# Nanobody edits against the acetolactate synthase small subunit

A binder at this site on the bacterial acetolactate synthase small subunit has to satisfy two kinds of chemistry at once. The largely helical surface mixes leucine, isoleucine and phenylalanine with acidic and basic side chains, so covering its nonpolar parts means working beside charges of both signs.

Target sequence: MSSNKNQRTITSLVQDRPGVLSRISGLFRRRGFNIASLAVGSSEEPGLSRMTFVVEGSATSLKSVAEQLDKLIEVVEAKDITDKNIVWRELALIKVSSNEKTRSEILDLAKIFRVNIIDIGVSSLTMEITGGKEKIDSLIELLRKFDIKEVIRTGRVATLRGTLIEGRPDGEYKSHSGANIQNDSEEIYESGSV

Starting nanobody (VHH): QVQLQESGGGLVQAGGSLRLSCAASGQTFSLNTMGWFRQAPGKEREFVALIVLDDGKRYYADSVQGRFTISRDNAETTVYLQMNSLKPEDTAVYYCAALSSLDDSDSGDFNYWGQGTQVTVSS

In silico complex, binder last:
Amino acid sequence: MSSNKNQRTITSLVQDRPGVLSRISGLFRRRGFNIASLAVGSSEEPGLSRMTFVVEGSATSLKSVAEQLDKLIEVVEAKDITDKNIVWRELALIKVSSNEKTRSEILDLAKIFRVNIIDIGVSSLTMEITGGKEKIDSLIELLRKFDIKEVIRTGRVATLRGTLIEGRPDGEYKSHSGANIQNDSEEIYESGSV
Amino acid sequence: QVQLQESGGGLVQAGGSLRLSCAASGQTFSLNTMGWFRQAPGKEREFVALIVLDDGKRYYADSVQGRFTISRDNAETTVYLQMNSLKPEDTAVYYCAALSSLDDSDSGDFNYWGQGTQVTVSS
Repeated sequence: MSSNKNQRTITSLVQDRPGVLSRISGLFRRRGFNIASLAVGSSEEPGLSRMTFVVEGSATSLKSVAEQLDKLIEVVEAKDITDKNIVWRELALIKVSSNEKTRSEILDLAKIFRVNIIDIGVSSLTMEITGGKEKIDSLIELLRKFDIKEVIRTGRVATLRGTLIEGRPDGEYKSHSGANIQNDSEEIYESGSV
Repeated sequence: QVQLQESGGGLVQAGGSLRLSCAASGQTFSLNTMGWFRQAPGKEREFVALIVLDDGKRYYADSVQGRFTISRDNAETTVYLQMNSLKPEDTAVYYCAALSSLDDSDSGDFNYWGQGTQVTVSS
């Protein structure tokens, strides 16, 4: 059991306006929530954006976060997906010092963690890594001895696993995720498809 | 599809040693790298060591370098963590984890985790 804080992963669909984030952050401040991470981008609907929040707080204060968000006029929908069958990733860009002595080991780590080298400077390498927290954190830990110049992280981006969209019973299954797979095991559509 | 089971944890005095084992079962051909993480009470899970199954290269967190050794059984998918010169700071639940290969999973992440085994180092 965690002795510090509980975390919840909240997804929301919101109107694509600057004032929306201000209203959401104001709500979180008034309720005493801490935002551990926030990822925002355009959604599949014109004029709407999707947000993935990871919020921290007491278990009691977090129970109604999605409901409180959902009451804001600019929030079309908000769902707490923490305990659902989800897939999620984070992207990080890591710039690390490199030289003739260290380059080989850095490249070995890049190979192990399936990192893309996206920029090569005179005395540095910039790596792109996508994955879960332990993968990214492990790479950062192993790179620390080479003098990390910069780490830029997006925070969690998450969605429900499978073809279900909340409230829509679509039946098509694609790939499994690295998260929980409780919902994925039933009636995969692979049989007799046209 | 792959299950990991740790064993070998226990109580030991500072300066002592323990050897942890992690047995993998199921469709283990997909595994590329196996390793150990640990989580002390109230702290985040942290990296300890990993071994690349193809070429045997080993990597360690700075805090355990020189004291811990990760190894594997060539005949089976079993990985060991030999922990020497144990300190009270090494007290944690130790988790085995595996990073799947390209031909098994598109995630490329630590997809498989054991249940954990407790290591307690008394002063």

Numbering runs sequentially along each chain and follows no antibody scheme. All structures and binding changes here are computed predictions, with nothing measured. Each design is made from the best so far, the incumbent, and compared with it.

At the start, binder Val52, Tyr59 and Leu99 gather around the target's Ile112, while binder Phe37, Phe110 and Trp113 lie against its Glu134. Salt bridges link binder Glu44 and Lys57 to target Lys133 and Asp108, respectively.

## L102D, S107R, F110N

Together, these CDR3 edits are predicted to weaken binding greatly. In the incumbent, Leu102 rests on the target's Arg114, Ser107 grazes its Lys135, and Phe110 lies against its Glu134 and Lys135. Replacing two hydrophobic side chains with polar ones may cost packing, but the variant has no reliable pose, and no edit can be singled out.

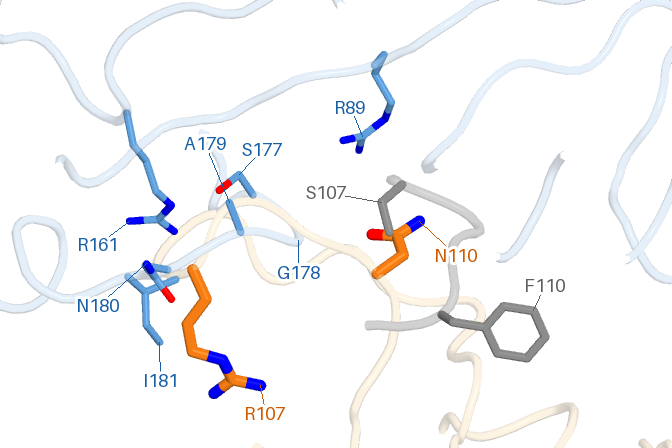
S107R and F110N overlaid on the incumbent's pose, with old side chains gray, new ones orange and target residues, including Arg89 and Arg161, blue. In every panel, a dashed line is a polar contact in that particular model; some don't hold up in repeat predictions, and the text doesn't count them.

## D109R

D109R brings a large predicted loss. The incumbent's Asp109, in CDR3, hydrogen-bonds to the backbone of target Gly132 and touches Gly131 and Lys135 there. The variant cannot be placed confidently. Arginine plausibly fails to replace the hydrogen-bond acceptor while bringing positive charge near a lysine.

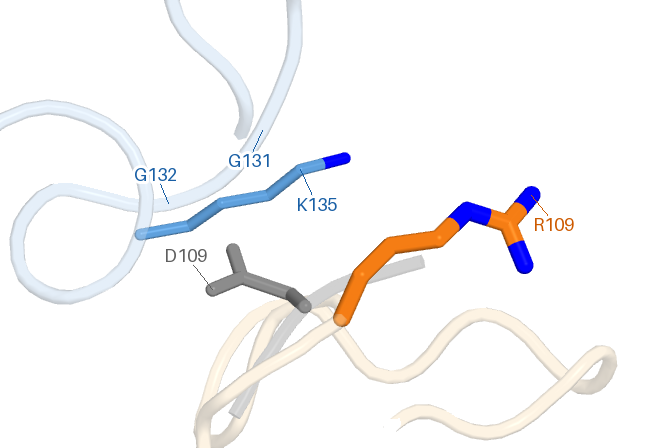
D109R with target Gly131, Gly132 and Lys135.

## L102F, G108R, D109M

The modelled interaction gets much weaker with these edits, and the pose is uncertain. Binder Gly108 normally hydrogen-bonds through its backbone to the target's Lys135. Arginine could disturb that arrangement, and methionine at 109 lacks the carboxylate, though neither effect is separable from the new ring at 102.

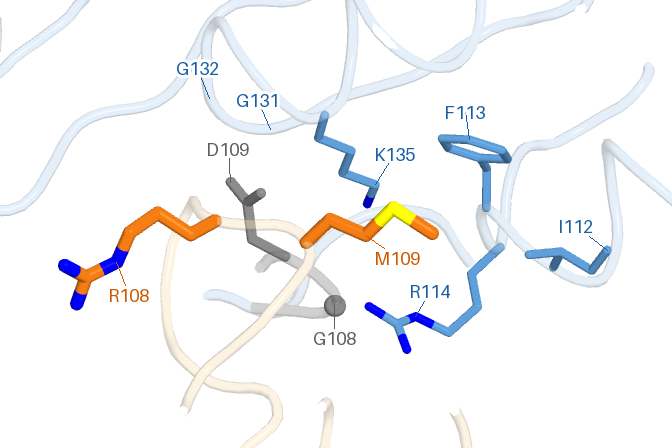
D109M and G108R with target Arg114, Gly132 and Lys135.

## L102R, D106E, F110A

This combination is predicted to weaken binding sharply, leaving no dependable pose. The incumbent's Asp106 has no lasting target contact. Suspicion therefore falls on placing an arginine near the target's Arg114, or on removing the ring that covers its Glu134 and Lys135.

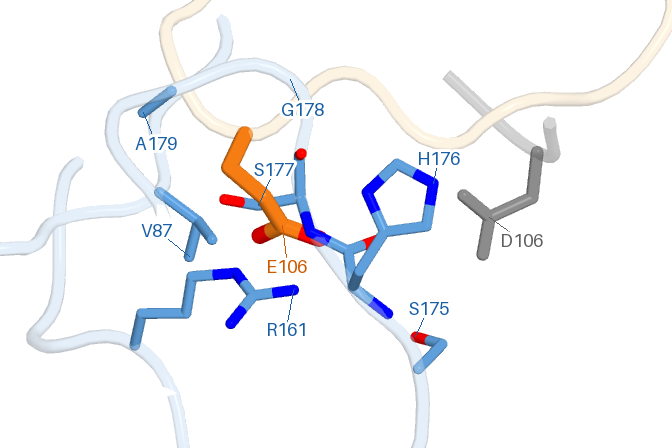
D106E overlaid on the incumbent's pose, with target Val87, Arg161 and His176.

## D109Q

D109Q gives a predicted loss, though a smaller one than D109R. Glutamine can still accept a hydrogen bond, but the variant's placement is too uncertain to show whether it reaches the target's Gly132. Since neutral and positive replacements both do worse than aspartate, negative charge near target Lys135 probably matters.

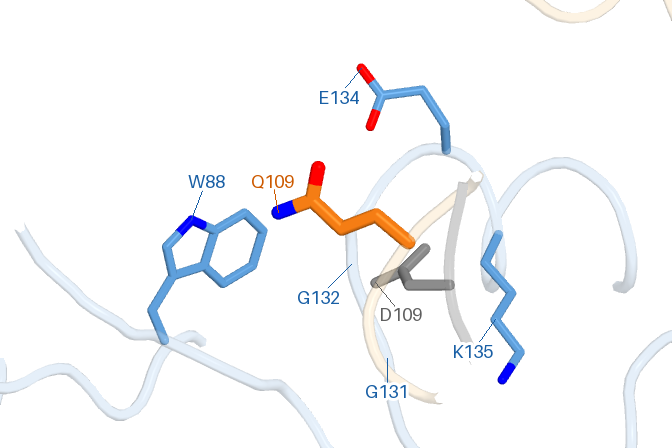
D109Q with target Gly131, Gly132 and Lys135.

## L99F, L102T, D106N

A large predicted loss follows these CDR3 edits. The incumbent's Leu99 sits against target Ile112, where a rigid ring may fit poorly. With binder positions 102 and 106 also changed and no trustworthy pose, that remains a guess.

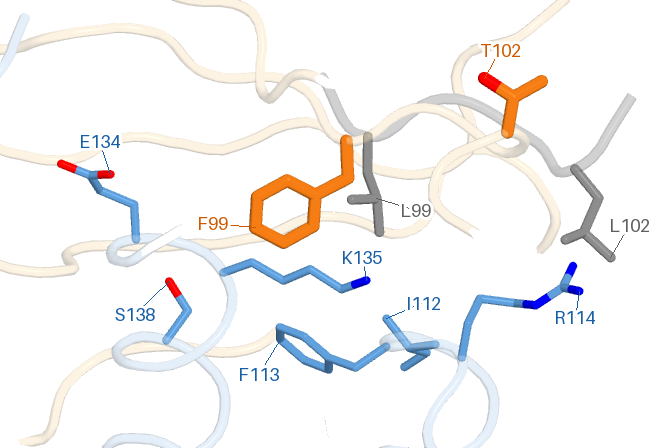
L99F and L102T with target Ile112, Phe113 and Arg114.

## L102W

L102W leaves predicted binding essentially unchanged, and the incumbent stays. The binder's leucine touches target Arg114, whereas tryptophan finds no steady partner. That contact appears dispensable, which suggests that its loss alone does not explain the earlier combinations.

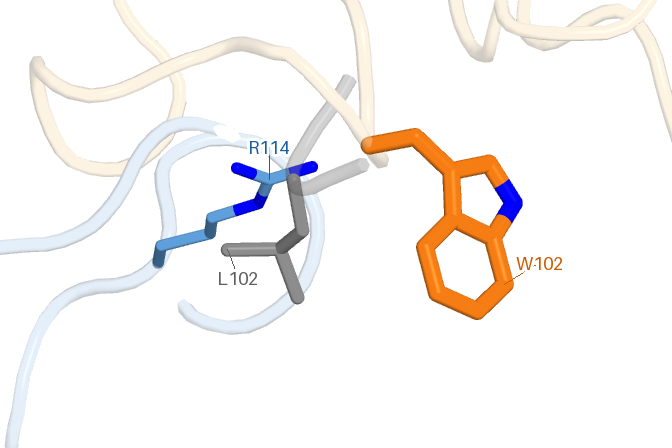
L102W with target Arg114.

## D106L, D109F, F110Y

With these edits the modelled interaction gets weaker, and no pose is reliable. The binder loses two CDR3 carboxylates, including the one at target Gly132, and adds a hydroxyl to the ring beside target Glu134. The result fits a need for an acid at 109 without isolating it.

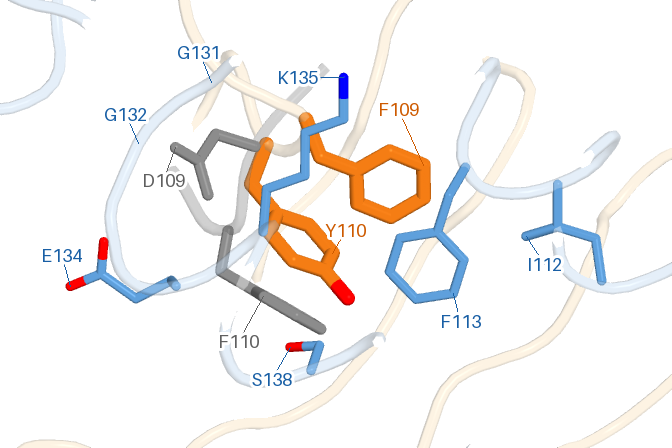
D109F and F110Y with target Gly132, Glu134 and Lys135.

## L99W, G108E, F110E

These edits are predicted to weaken binding substantially. The incumbent touches target Ile112, Lys135 and Glu134 through these positions, while the variant lacks a settled pose. Extra bulk at 99, loss of the flexible glycine, or a new acid facing target Glu134 could each contribute.

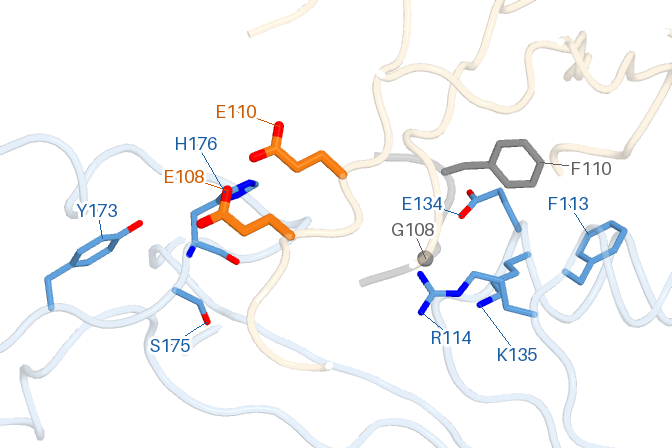
F110E and G108E overlaid on the incumbent's pose, with target Phe113, Glu134 and Lys135.

## L99M

L99M produces a large predicted gain and becomes the incumbent. Leucine touches only the target's Ile112, while methionine reaches its Phe113 as well. The unbranched, flexible chain probably follows this hydrophobic patch more closely, which may be harder for the rings tried here in combinations. Elsewhere in CDR3, the backbones of Ser105 and Ser107 gain hydrogen bonds to target Arg89 and Lys135, respectively.

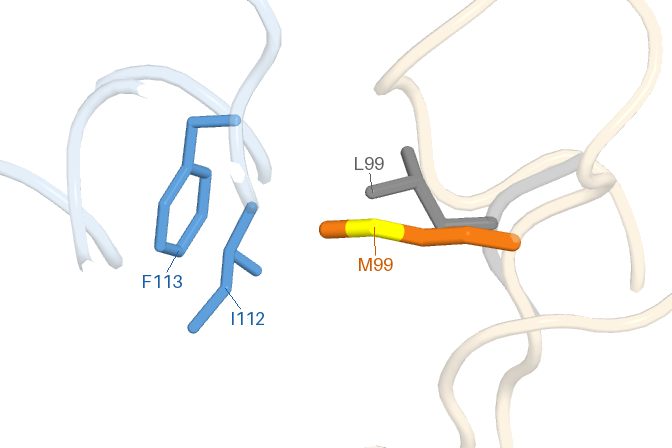
L99M with target Ile112 and Phe113.

## L50W

The modelled interaction becomes far weaker with L50W, so the L99M design stays. Its Leu50, in CDR2, lies against target Phe113, which binder Met99 also touches. Tryptophan may be too large for that shared space, although there is no credible pose to confirm crowding.

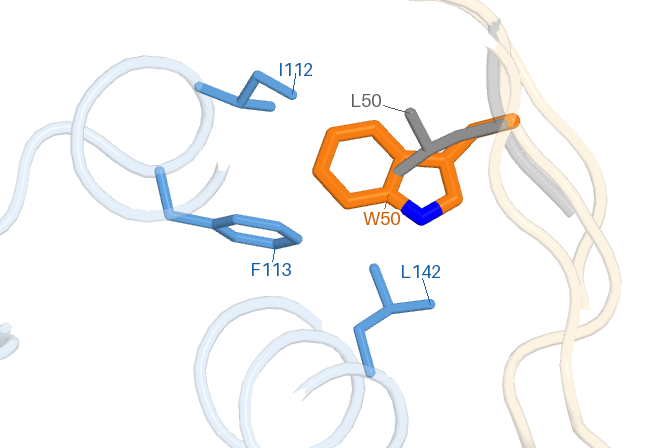
L50W overlaid on the incumbent's pose, with target Ile112, Phe113 and Leu142.

## N32Y, S101N, S107P

These edits are predicted to strengthen binding, and all are carried forward. Binder Asn32, in CDR1, and Ser101, in CDR3, only brush the target's Arg114. Now Tyr32 rests against it and hydrogen-bonds to the backbone of target Ile112, while Asn101 hydrogen-bonds to the arginine. Binder Pro107 trades serine's hydrogen bond to that arginine for packing, and keeps the backbone bond to target Lys135.

Binder Glu44 also gains packing against target Lys133, while binder Phe47 and Asp109 lose contact with target Glu141 and Gly131, respectively. Fuller enclosure of target Arg114 may explain the gain, but the credit belongs to the set.

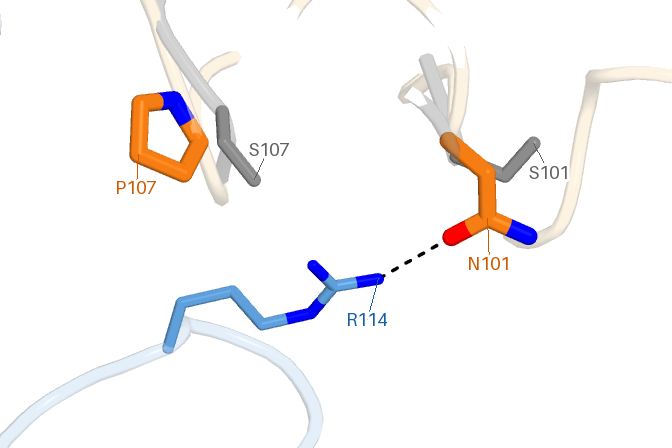
S107P and S101N with target Arg114.

## F110I

F110I causes a large predicted loss and is dropped. The incumbent's Phe110 lies against target Glu134. Isoleucine touches both that residue and target Lys135, but the pose shifts and binder Asp109 loses its packing on the lysine. The flat ring seems to seat the loop in a way that a branched aliphatic chain cannot.

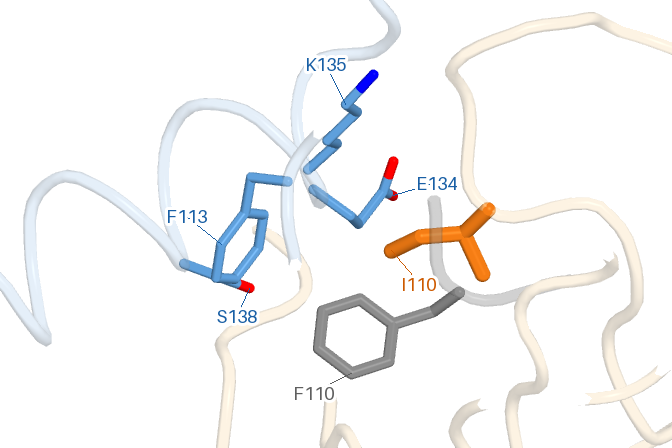
F110I with target Phe113, Glu134 and Lys135.

## D109E

The modelled interaction gets stronger with D109E, which joins the incumbent. Glutamate keeps aspartate's hydrogen bond to the target's Gly132 backbone and its contact with Lys135, and restores packing against target Gly131. Binder Tyr32 also settles against target Ile112. The extra methylene probably improves reach while preserving charge. Similarly sized glutamine gives a predicted loss on the starting design, so length alone seems insufficient.

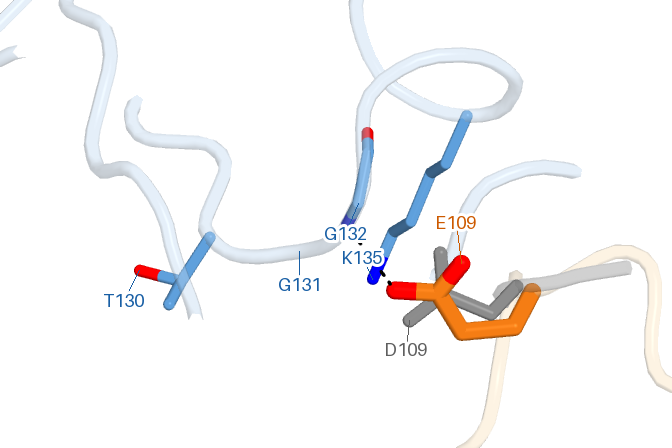
D109E with target Thr130, Gly131, Gly132 and Lys135.

## D103P

D103P makes no appreciable difference to predicted binding and is not kept. Neither aspartate nor proline at this CDR3 position holds a steady contact with the target, which probably explains the tolerance.

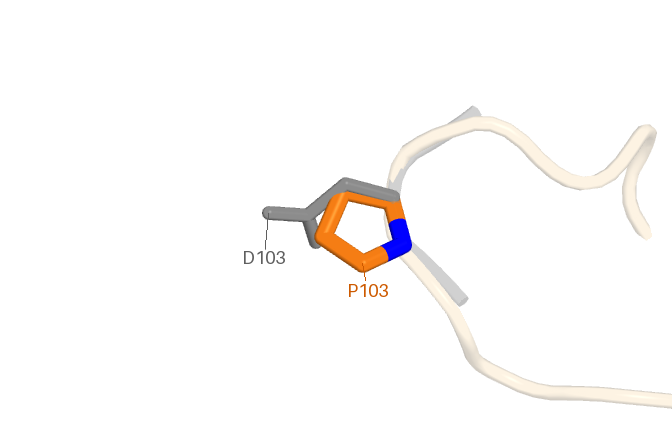
D103P, with no target residue near enough to draw.

## The best design

The best design carries N32Y, L99M, S101N, S107P and D109E. Its interface is confidently modelled, and it is predicted to bind much more strongly than the starting nanobody.

Final sequence: QVQLQESGGGLVQAGGSLRLSCAASGQTFSLYTMGWFRQAPGKEREFVALIVLDDGKRYYADSVQGRFTISRDNAETTVYLQMNSLKPEDTAVYYCAAMSNLDDSDPGEFNYWGQGTQVTVSS

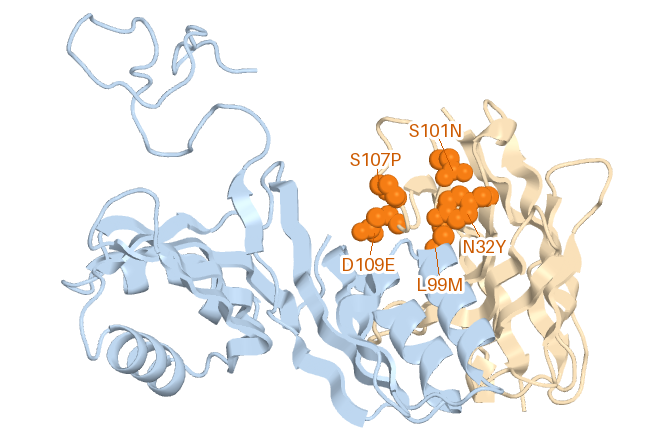
The final complex, with the target pale blue, the binder pale orange and side chains that differ from the start as orange spheres.

## What this target wants from a binder

The predictions favor close-fitting hydrophobic side chains on the target's Ile112 and Phe113: flexible methionine at binder position 99 and leucine at 50, supported by the untested Val52 and Tyr59. They also favor phenylalanine at binder 110, against target Phe113 and Glu134, and an acid at 109, preferably glutamate, beside target Gly132 and Lys135. Around target Arg114, binder Tyr32, Asn101 and Pro107 are favored as a group, supplying packing and hydrogen bonds.

The final model also has salt bridges from binder Glu44, Arg45, Lys57 and Asp106 to target Lys133, Glu134, Asp108 and Arg89, respectively, though none is tested alone. Binder positions 102 and 103 each tolerate a substitution without predicted benefit.

The predictions argue against removing or reversing the charge at binder 109, replacing the ring at 110, or putting tryptophan at 50. Aromatic residues at 99 and charged ones at 108 are also suspect, but that evidence comes only from combined edits.